Stepwise changes to a minibinder against a flavin reductase family protein

The target was a flavin reductase family protein from Streptomycetaceae.

Target sequence: MTVGQTLERRAVEVDADRFREAMARLAAPVVVVTTRYGERDWGMTASAVMSVSLDPPLVTVGIARTAGCHRALTRAPEFVINVLGDRQQDLARRFAGRGVDRFAGGGTDALPGSGLPVVRGAGVVCRCERWDVVTVGDHDLLIGRPVAIELAETAGDPLLWYRRSFGRAAPAPM

Starting minibinder, the first parent sequence: GMSDKEVVKAIAKKAIEESKSQKELKEKINKVFFEAVEKGLLPDFSGGEIDANPPKLAKLFDEDDDSDLEAFKEKVKAAV

Structure prediction before any mutation:
Amino acid sequence: MTVGQTLERRAVEVDADRFREAMARLAAPVVVVTTRYGERDWGMTASAVMSVSLDPPLVTVGIARTAGCHRALTRAPEFVINVLGDRQQDLARRFAGRGVDRFAGGGTDALPGSGLPVVRGAGVVCRCERWDVVTVGDHDLLIGRPVAIELAETAGDPLLWYRRSFGRAAPAPM
Amino acid sequence: GMSDKEVVKAIAKKAIEESKSQKELKEKINKVFFEAVEKGLLPDFSGGEIDANPPKLAKLFDEDDDSDLEAFKEKVKAAV
Repeated sequence: MTVGQTLERRAVEVDADRFREAMARLAAPVVVVTTRYGERDWGMTASAVMSVSLDPPLVTVGIARTAGCHRALTRAPEFVINVLGDRQQDLARRFAGRGVDRFAGGGTDALPGSGLPVVRGAGVVCRCERWDVVTVGDHDLLIGRPVAIELAETAGDPLLWYRRSFGRAAPAPM
Repeated sequence: GMSDKEVVKAIAKKAIEESKSQKELKEKINKVFFEAVEKGLLPDFSGGEIDANPPKLAKLFDEDDDSDLEAFKEKVKAAV
């Protein structure tokens, strides 16, 4: 079947495995989203993150309604988006684990006033006020308004998620 | 030969048998499934988060469980 024949056919609902494969081919940033809620630190590794608005400045992260952090992230007044560098894949794996103490391996600090956990050495640390939560299918879009941003001078290249693997940015071939 | 899912189940069952605590069991199983995703043996489950665990197993792991280790191992085997 040719490309044109495939695209002309309309599906009622596309195949789930094919959709997951298509999204795996969409290179994505890797972040850890952190918060403090109910006297506990919460955090999860995510790749569905994007800029939403410049005026006001808004960002979003997609959170499955079944995620362990979902209640904490959608109810806490603030959260942090920590954009990981290409040497932080082990931290990214840890914050993707279920039922383990994601913070026990270290690599985070608490902000002195708020107690919000932040990832040490992240390329970007964006402290957000929760702006809105929008339910879309089986996920919520957590919308944040940045209230403080720190940019690392020496973070190196960003950590990428591509074809189910961690990767790094490379210069385009000449 | 064994399917990719059967290979992953076999590796997971060995990790379950070798584990000496619920903490160790969860750590080993998270590693097995994440490595399986990286090797192309399982699909990535993420709709925006990076999570390799099957839904039944993820639910079991996120809940507090006061079962003894052998009882917990049986629950995990059933979820794999």

All structures and binding outcomes were predicted rather than measured.

Design 1 changed binder phenylalanine 61 to asparagine and aspartate 62 to tyrosine, and was predicted to hold the target less firmly. Both original residues, in helix 3, had rested against target Arg98, with which Asp62 also formed a salt bridge. The variant could not be placed reliably on the target, and the parent sequence was kept.

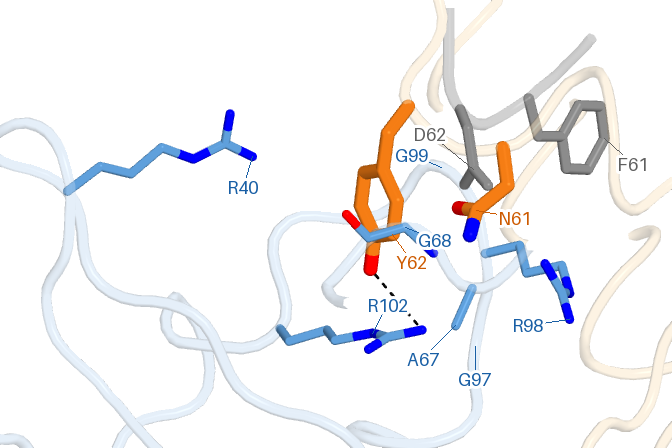
Phenylalanine 61 to asparagine and aspartate 62 to tyrosine (old side chains gray, new orange), with target residues in blue, including Gly97, Arg98 and Gly99. Dashes in these pictures mark polar contacts in a single prediction; only those that persist from model to model count as bonds in the text.

In design 2, changing glutamate 38 to aspartate and asparagine 53 to glutamine was detrimental to predicted binding. Glu38 in helix 2 had formed a salt bridge with target Arg93, while loop residue Asn53 only grazed target Arg98. The shorter aspartate may have reached Arg93 poorly, but no dependable complex emerged to support this. Neither change was retained.

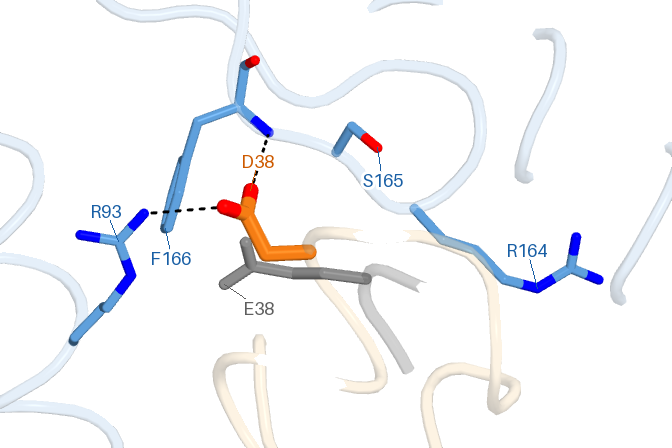
Glutamate 38 to aspartate, with target Arg93, Arg164, Ser165 and Phe166.

Design 3 changed only phenylalanine 61 to asparagine, and a predicted impairment of binding followed. The binding mode was again uncertain. Replacing the large nonpolar ring beside target Arg98 with a small polar amide was thus unfavorable even with binder Asp62 intact, and the parent sequence stood.

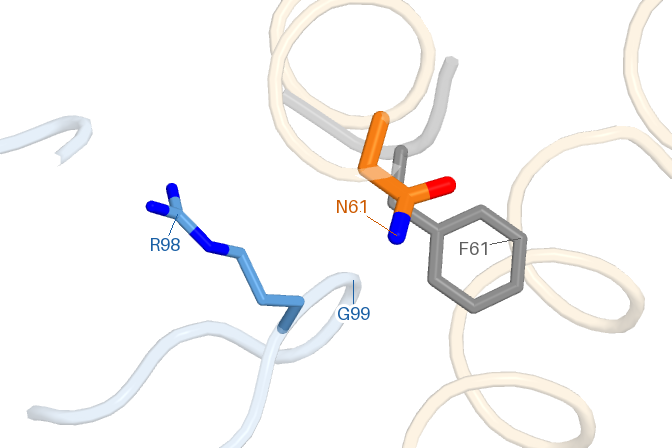
Phenylalanine 61 to asparagine, with target Arg98 and Gly99.

Design 4 changed glycine 47 to isoleucine and phenylalanine 61 to methionine; of this variant and the parent sequence, the better predicted binder was the variant. Loop residue Ile47 kept the backbone hydrogen bond to target His139 and added nonpolar contact with target Phe19, while Met61 took over the packing against target Arg98. Binder Ile50 gained contact with target Ala96, and binder Gly48 lost a hydrogen bond to target Ser47. The contributions of the two changes could not be separated, and both were carried forward.

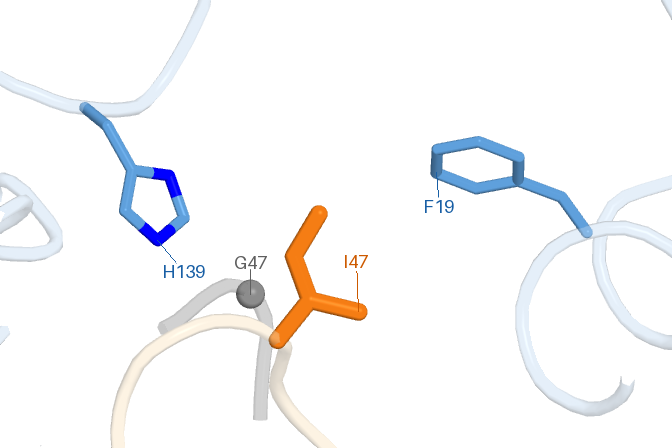
Glycine 47 to isoleucine, with target Phe19 and His139.

For design 5, asparagine 30 to serine with alanine 58 to glutamate, the computed verdict was greatly reduced binding. Asn30 in helix 2 had lain against target Gly97 and hydrogen-bonded to the backbone of target Arg98, a residue also contacted by Ala58 in helix 3. Serine may have been too short for that bond, or glutamate too bulky for its site. No reliable complex was obtained, and both changes were dropped.

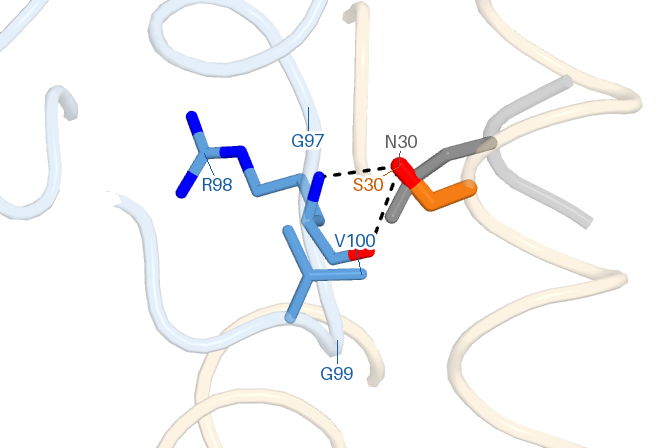
Asparagine 30 to serine, with target Gly97, Arg98, Gly99 and Val100.

With asparagine 53 changed to leucine, design 6 appeared in the prediction to bind more tightly. Where asparagine had scarcely reached target Arg98, leucine packed against it, plausibly because an arginine's hydrocarbon stem suits a nonpolar neighbor. Binder Gly48 regained its bond to target Ser47 and binder Asp62 gained one to the backbone of target Gly99, although binder Ile50 lost its backbone pairing with target Thr45. This became the parent sequence.

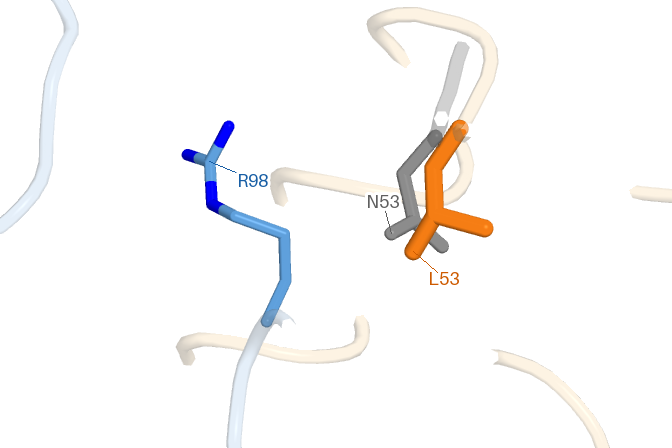
Asparagine 53 to leucine, with target Arg98.

Design 7, with asparagine 30 changed to histidine and methionine 61 to glutamate, was predicted to hold the target far less firmly. It had no well-defined placement and was discarded. Histidine may have fitted poorly where Asn30 met the backbone of target Arg98, and glutamate, although opposite in charge to that arginine, removed nonpolar surface beside it.

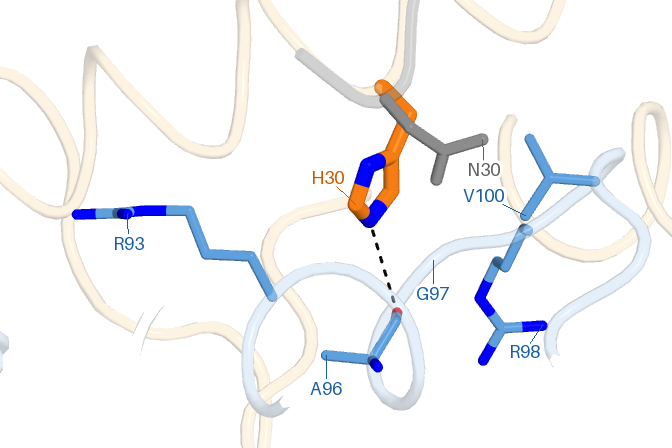
Asparagine 30 to histidine, with target residues including Gly97 and Arg98.

In design 8, changing alanine 58 to isoleucine and methionine 61 to phenylalanine was roughly neutral for predicted binding. Both positions still lay against target Arg98, while binder Asp62 lost its bond to target Gly99. This patch seemed to tolerate larger nonpolar residues without net benefit, and the parent sequence was kept.

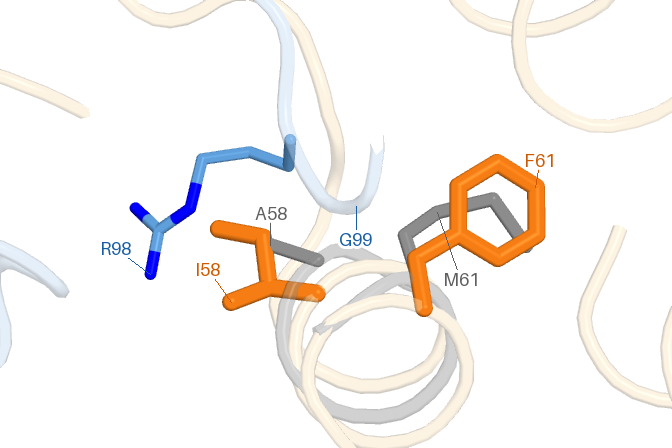
Alanine 58 to isoleucine and methionine 61 to phenylalanine, with target Arg98 and Gly99.

Design 9 changed phenylalanine 34 to lysine and isoleucine 47 to phenylalanine, and a severe predicted impairment followed. Phe34 in helix 2 had contacted target Arg93, Ala96 and Phe166, and Ile47 had covered target Phe19, Arg20 and Met23. Lysine may have been repelled by Arg93, or the new ring may have crowded the loop. No trustworthy structure was available to distinguish these possibilities, and neither change was kept.

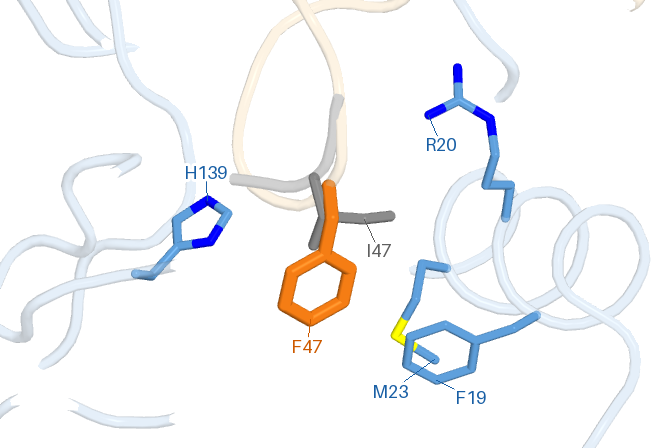
Isoleucine 47 to phenylalanine, with target Phe19, Arg20, Met23 and His139.

Between the parent sequence and design 10, which changed phenylalanine 33 to tyrosine and methionine 61 to leucine, the better predicted binder was the new design. Position 33 in helix 2 made no consistent target contact with either ring, and Leu61 only brushed target Arg98 and Gly99, whereas methionine had packed against Arg98. The contacts did not explain the gain. Both changes entered the parent sequence.

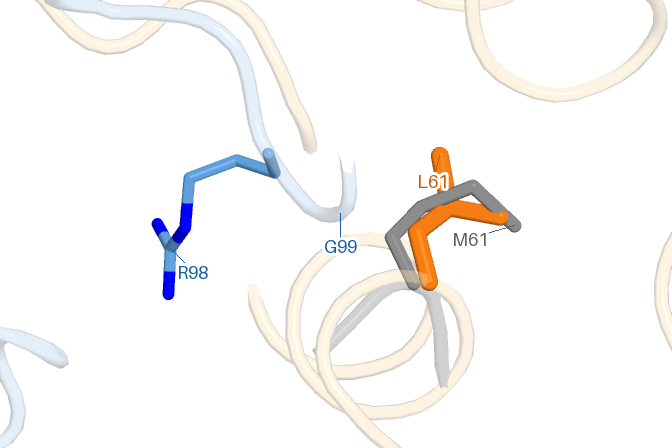
Methionine 61 to leucine, with target Arg98 and Gly99.

The computed verdict on design 11, alanine 52 to serine, was reduced binding. Neither residue at this loop position steadily touched the target, but the binder shifted. Its Ile47 left target Phe19 and Met23 for Val30 and Thr45, its Lys26 lost target Gly99, and its Phe34 met target Trp161. The hydroxyl may have acted indirectly by altering the loop's shape. Alanine was retained.

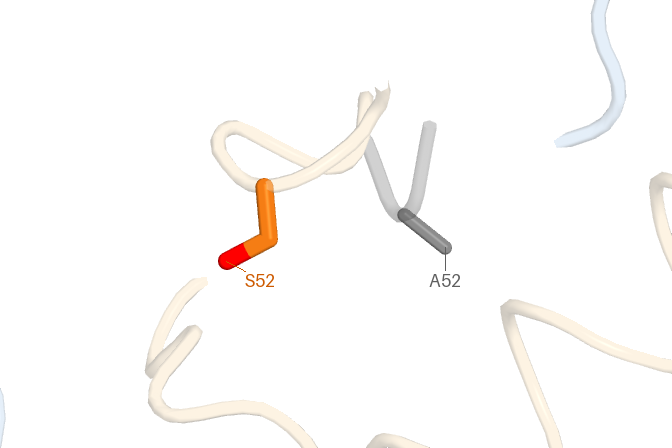
Alanine 52 to serine, with the old binder laid onto the new pose and no target residue near enough to draw.

With asparagine 30 changed to aspartate and leucine 61 to phenylalanine, design 12 appeared in the model to bind much less tightly. Asp30 still contacted target Gly97 and bonded to the Arg98 backbone, and Phe61 touched Arg98 only lightly. Binder Glu27 gained contact with target Val100, but binder Phe34, Ala58 and Asp62 lost interactions with target Ala96, Arg98 and Gly99, respectively. These scattered losses may have contributed, though they could not be assigned to either change. The parent sequence stood.

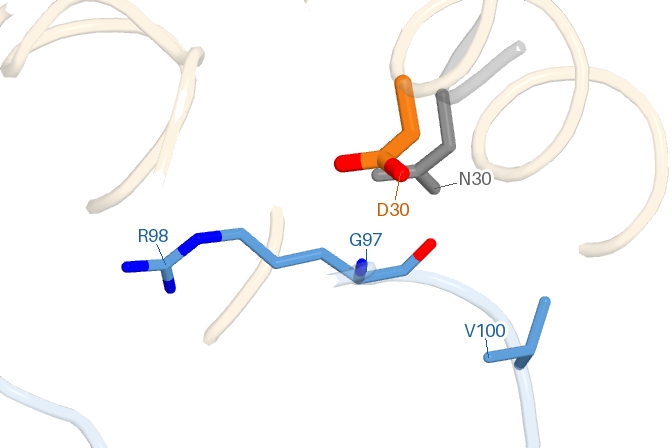
Asparagine 30 to aspartate, with target Gly97, Arg98 and Val100.

Design 13 changed glutamate 27 to lysine and aspartate 62 to alanine, and was predicted to hold the target far less firmly. Position 27 in helix 2 skimmed target Val100 both before and after. Ala62 lacked the aspartate's packing and salt bridge with target Arg98 and its bond to the Gly99 backbone. That loss was a plausible cause, although both changes also made the binder less negative near an arginine-rich surface. Neither was adopted.

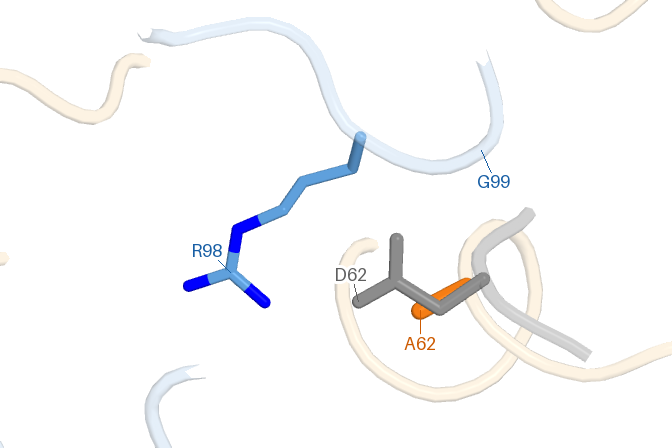
Aspartate 62 to alanine, with target Arg98 and Gly99.

In design 14, changing phenylalanine 34 to methionine and aspartate 51 to serine was beneficial for predicted binding. Met34 kept contact with target Arg93 but not Ala96, and loop residue Ser51 gave up a salt bridge to target Arg98. Binder Glu38 gained packing against target Phe166, while binder Glu49 lost its interactions with target Ala64. Being mostly losses, these differences did not account for the improvement. Both changes were carried forward.

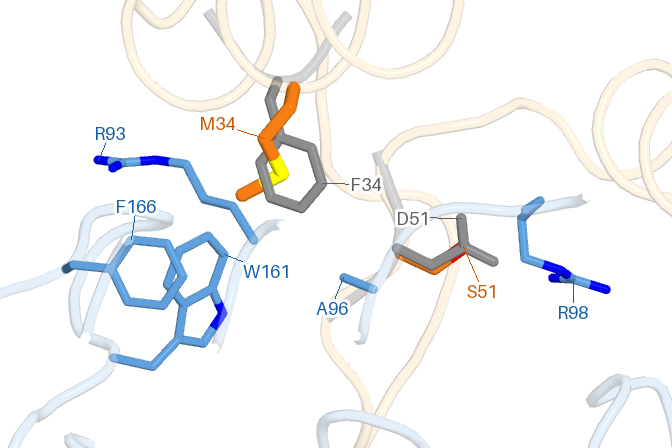
Phenylalanine 34 to methionine and aspartate 51 to serine, with target Arg93, Ala96, Arg98, Trp161 and Phe166.

For design 15, glutamate 38 to valine, the predicted verdict was reduced binding. Valine lost the salt bridge to target Arg93 and the contact with target Phe166. Its backbone bonded to target Ser165, and binder Glu35 paired with Arg93 instead, but this apparently did not make up for the long acidic side chain. Glu38 was retained.

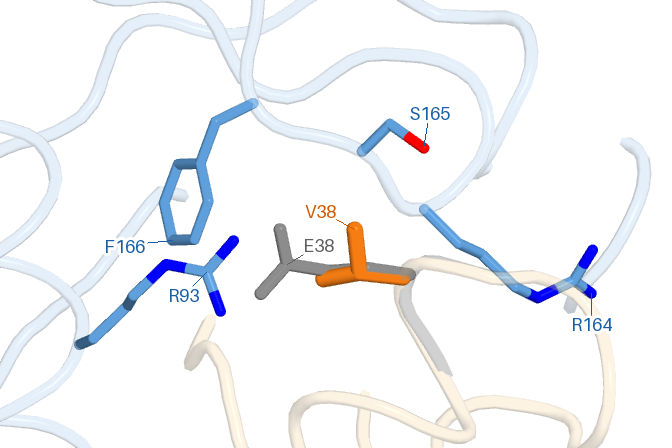
Glutamate 38 to valine, with target Arg93, Arg164, Ser165 and Phe166.

With asparagine 30 changed to aspartate and glutamate 49 to asparagine, design 16 was predicted to bind much less tightly. Aspartate lacked the amide donor with which Asn30 probably engaged the backbone of target Arg98, and the shorter Asn49 may have lost the loop's contact with target Met44. The complex could not be modelled with confidence, and the parent sequence was kept.

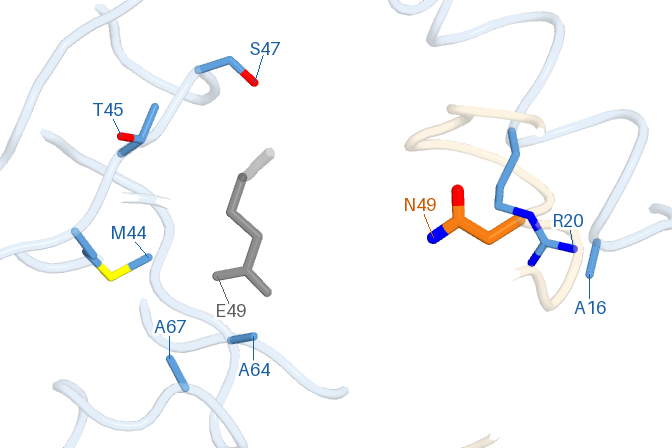
Glutamate 49 to asparagine, with the variant laid onto the earlier design's pose beside target residues including Met44, Thr45 and Ala64.

Design 14 was the best overall, with a confidently modelled interface and far better predicted binding than the start. It carried the new residues Tyr33, Met34, Ile47, Ser51, Leu53 and Leu61.

Final sequence: GMSDKEVVKAIAKKAIEESKSQKELKEKINKVYMEAVEKGLLPDFSIGEISALPPKLAKLLDEDDDSDLEAFKEKVKAAV

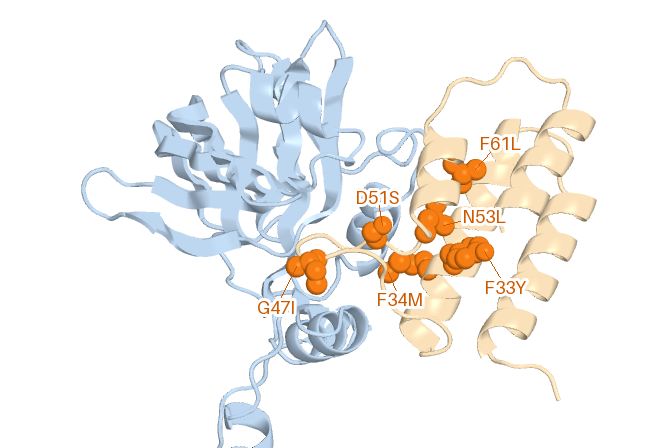
The final complex, with the target pale blue, the binder pale orange and side chains that differ from the start as orange spheres.

Overall, the predictions favored surrounding target Arg98 with nonpolar binder residues at 53, 58 and 61 and an aspartate at 62. In helix 2, they favored Asn30 against the target backbone, a nonpolar residue at 34 beside target Arg93, and Glu38 to pair with that arginine. In the preferred binder loop, Ile47 covered target Phe19, Arg20 and Met23, Gly48 paired with the target backbone, and Ile50 lay against target Val30, Thr45, Trp161 and Phe166. Binder Val37 and Asp44 met target Arg164, although these, like Gly48 and Ile50, were never varied.

As single changes, asparagine at 61, serine at 52 and valine at 38 were disfavored. Every design that replaced Asn30 or Asp62, or introduced a lysine, also had weaker predicted binding, though always alongside a second change. Not every salt bridge was needed, since the most favored design had given up that of Asp51 while keeping those of Glu38 and Asp62.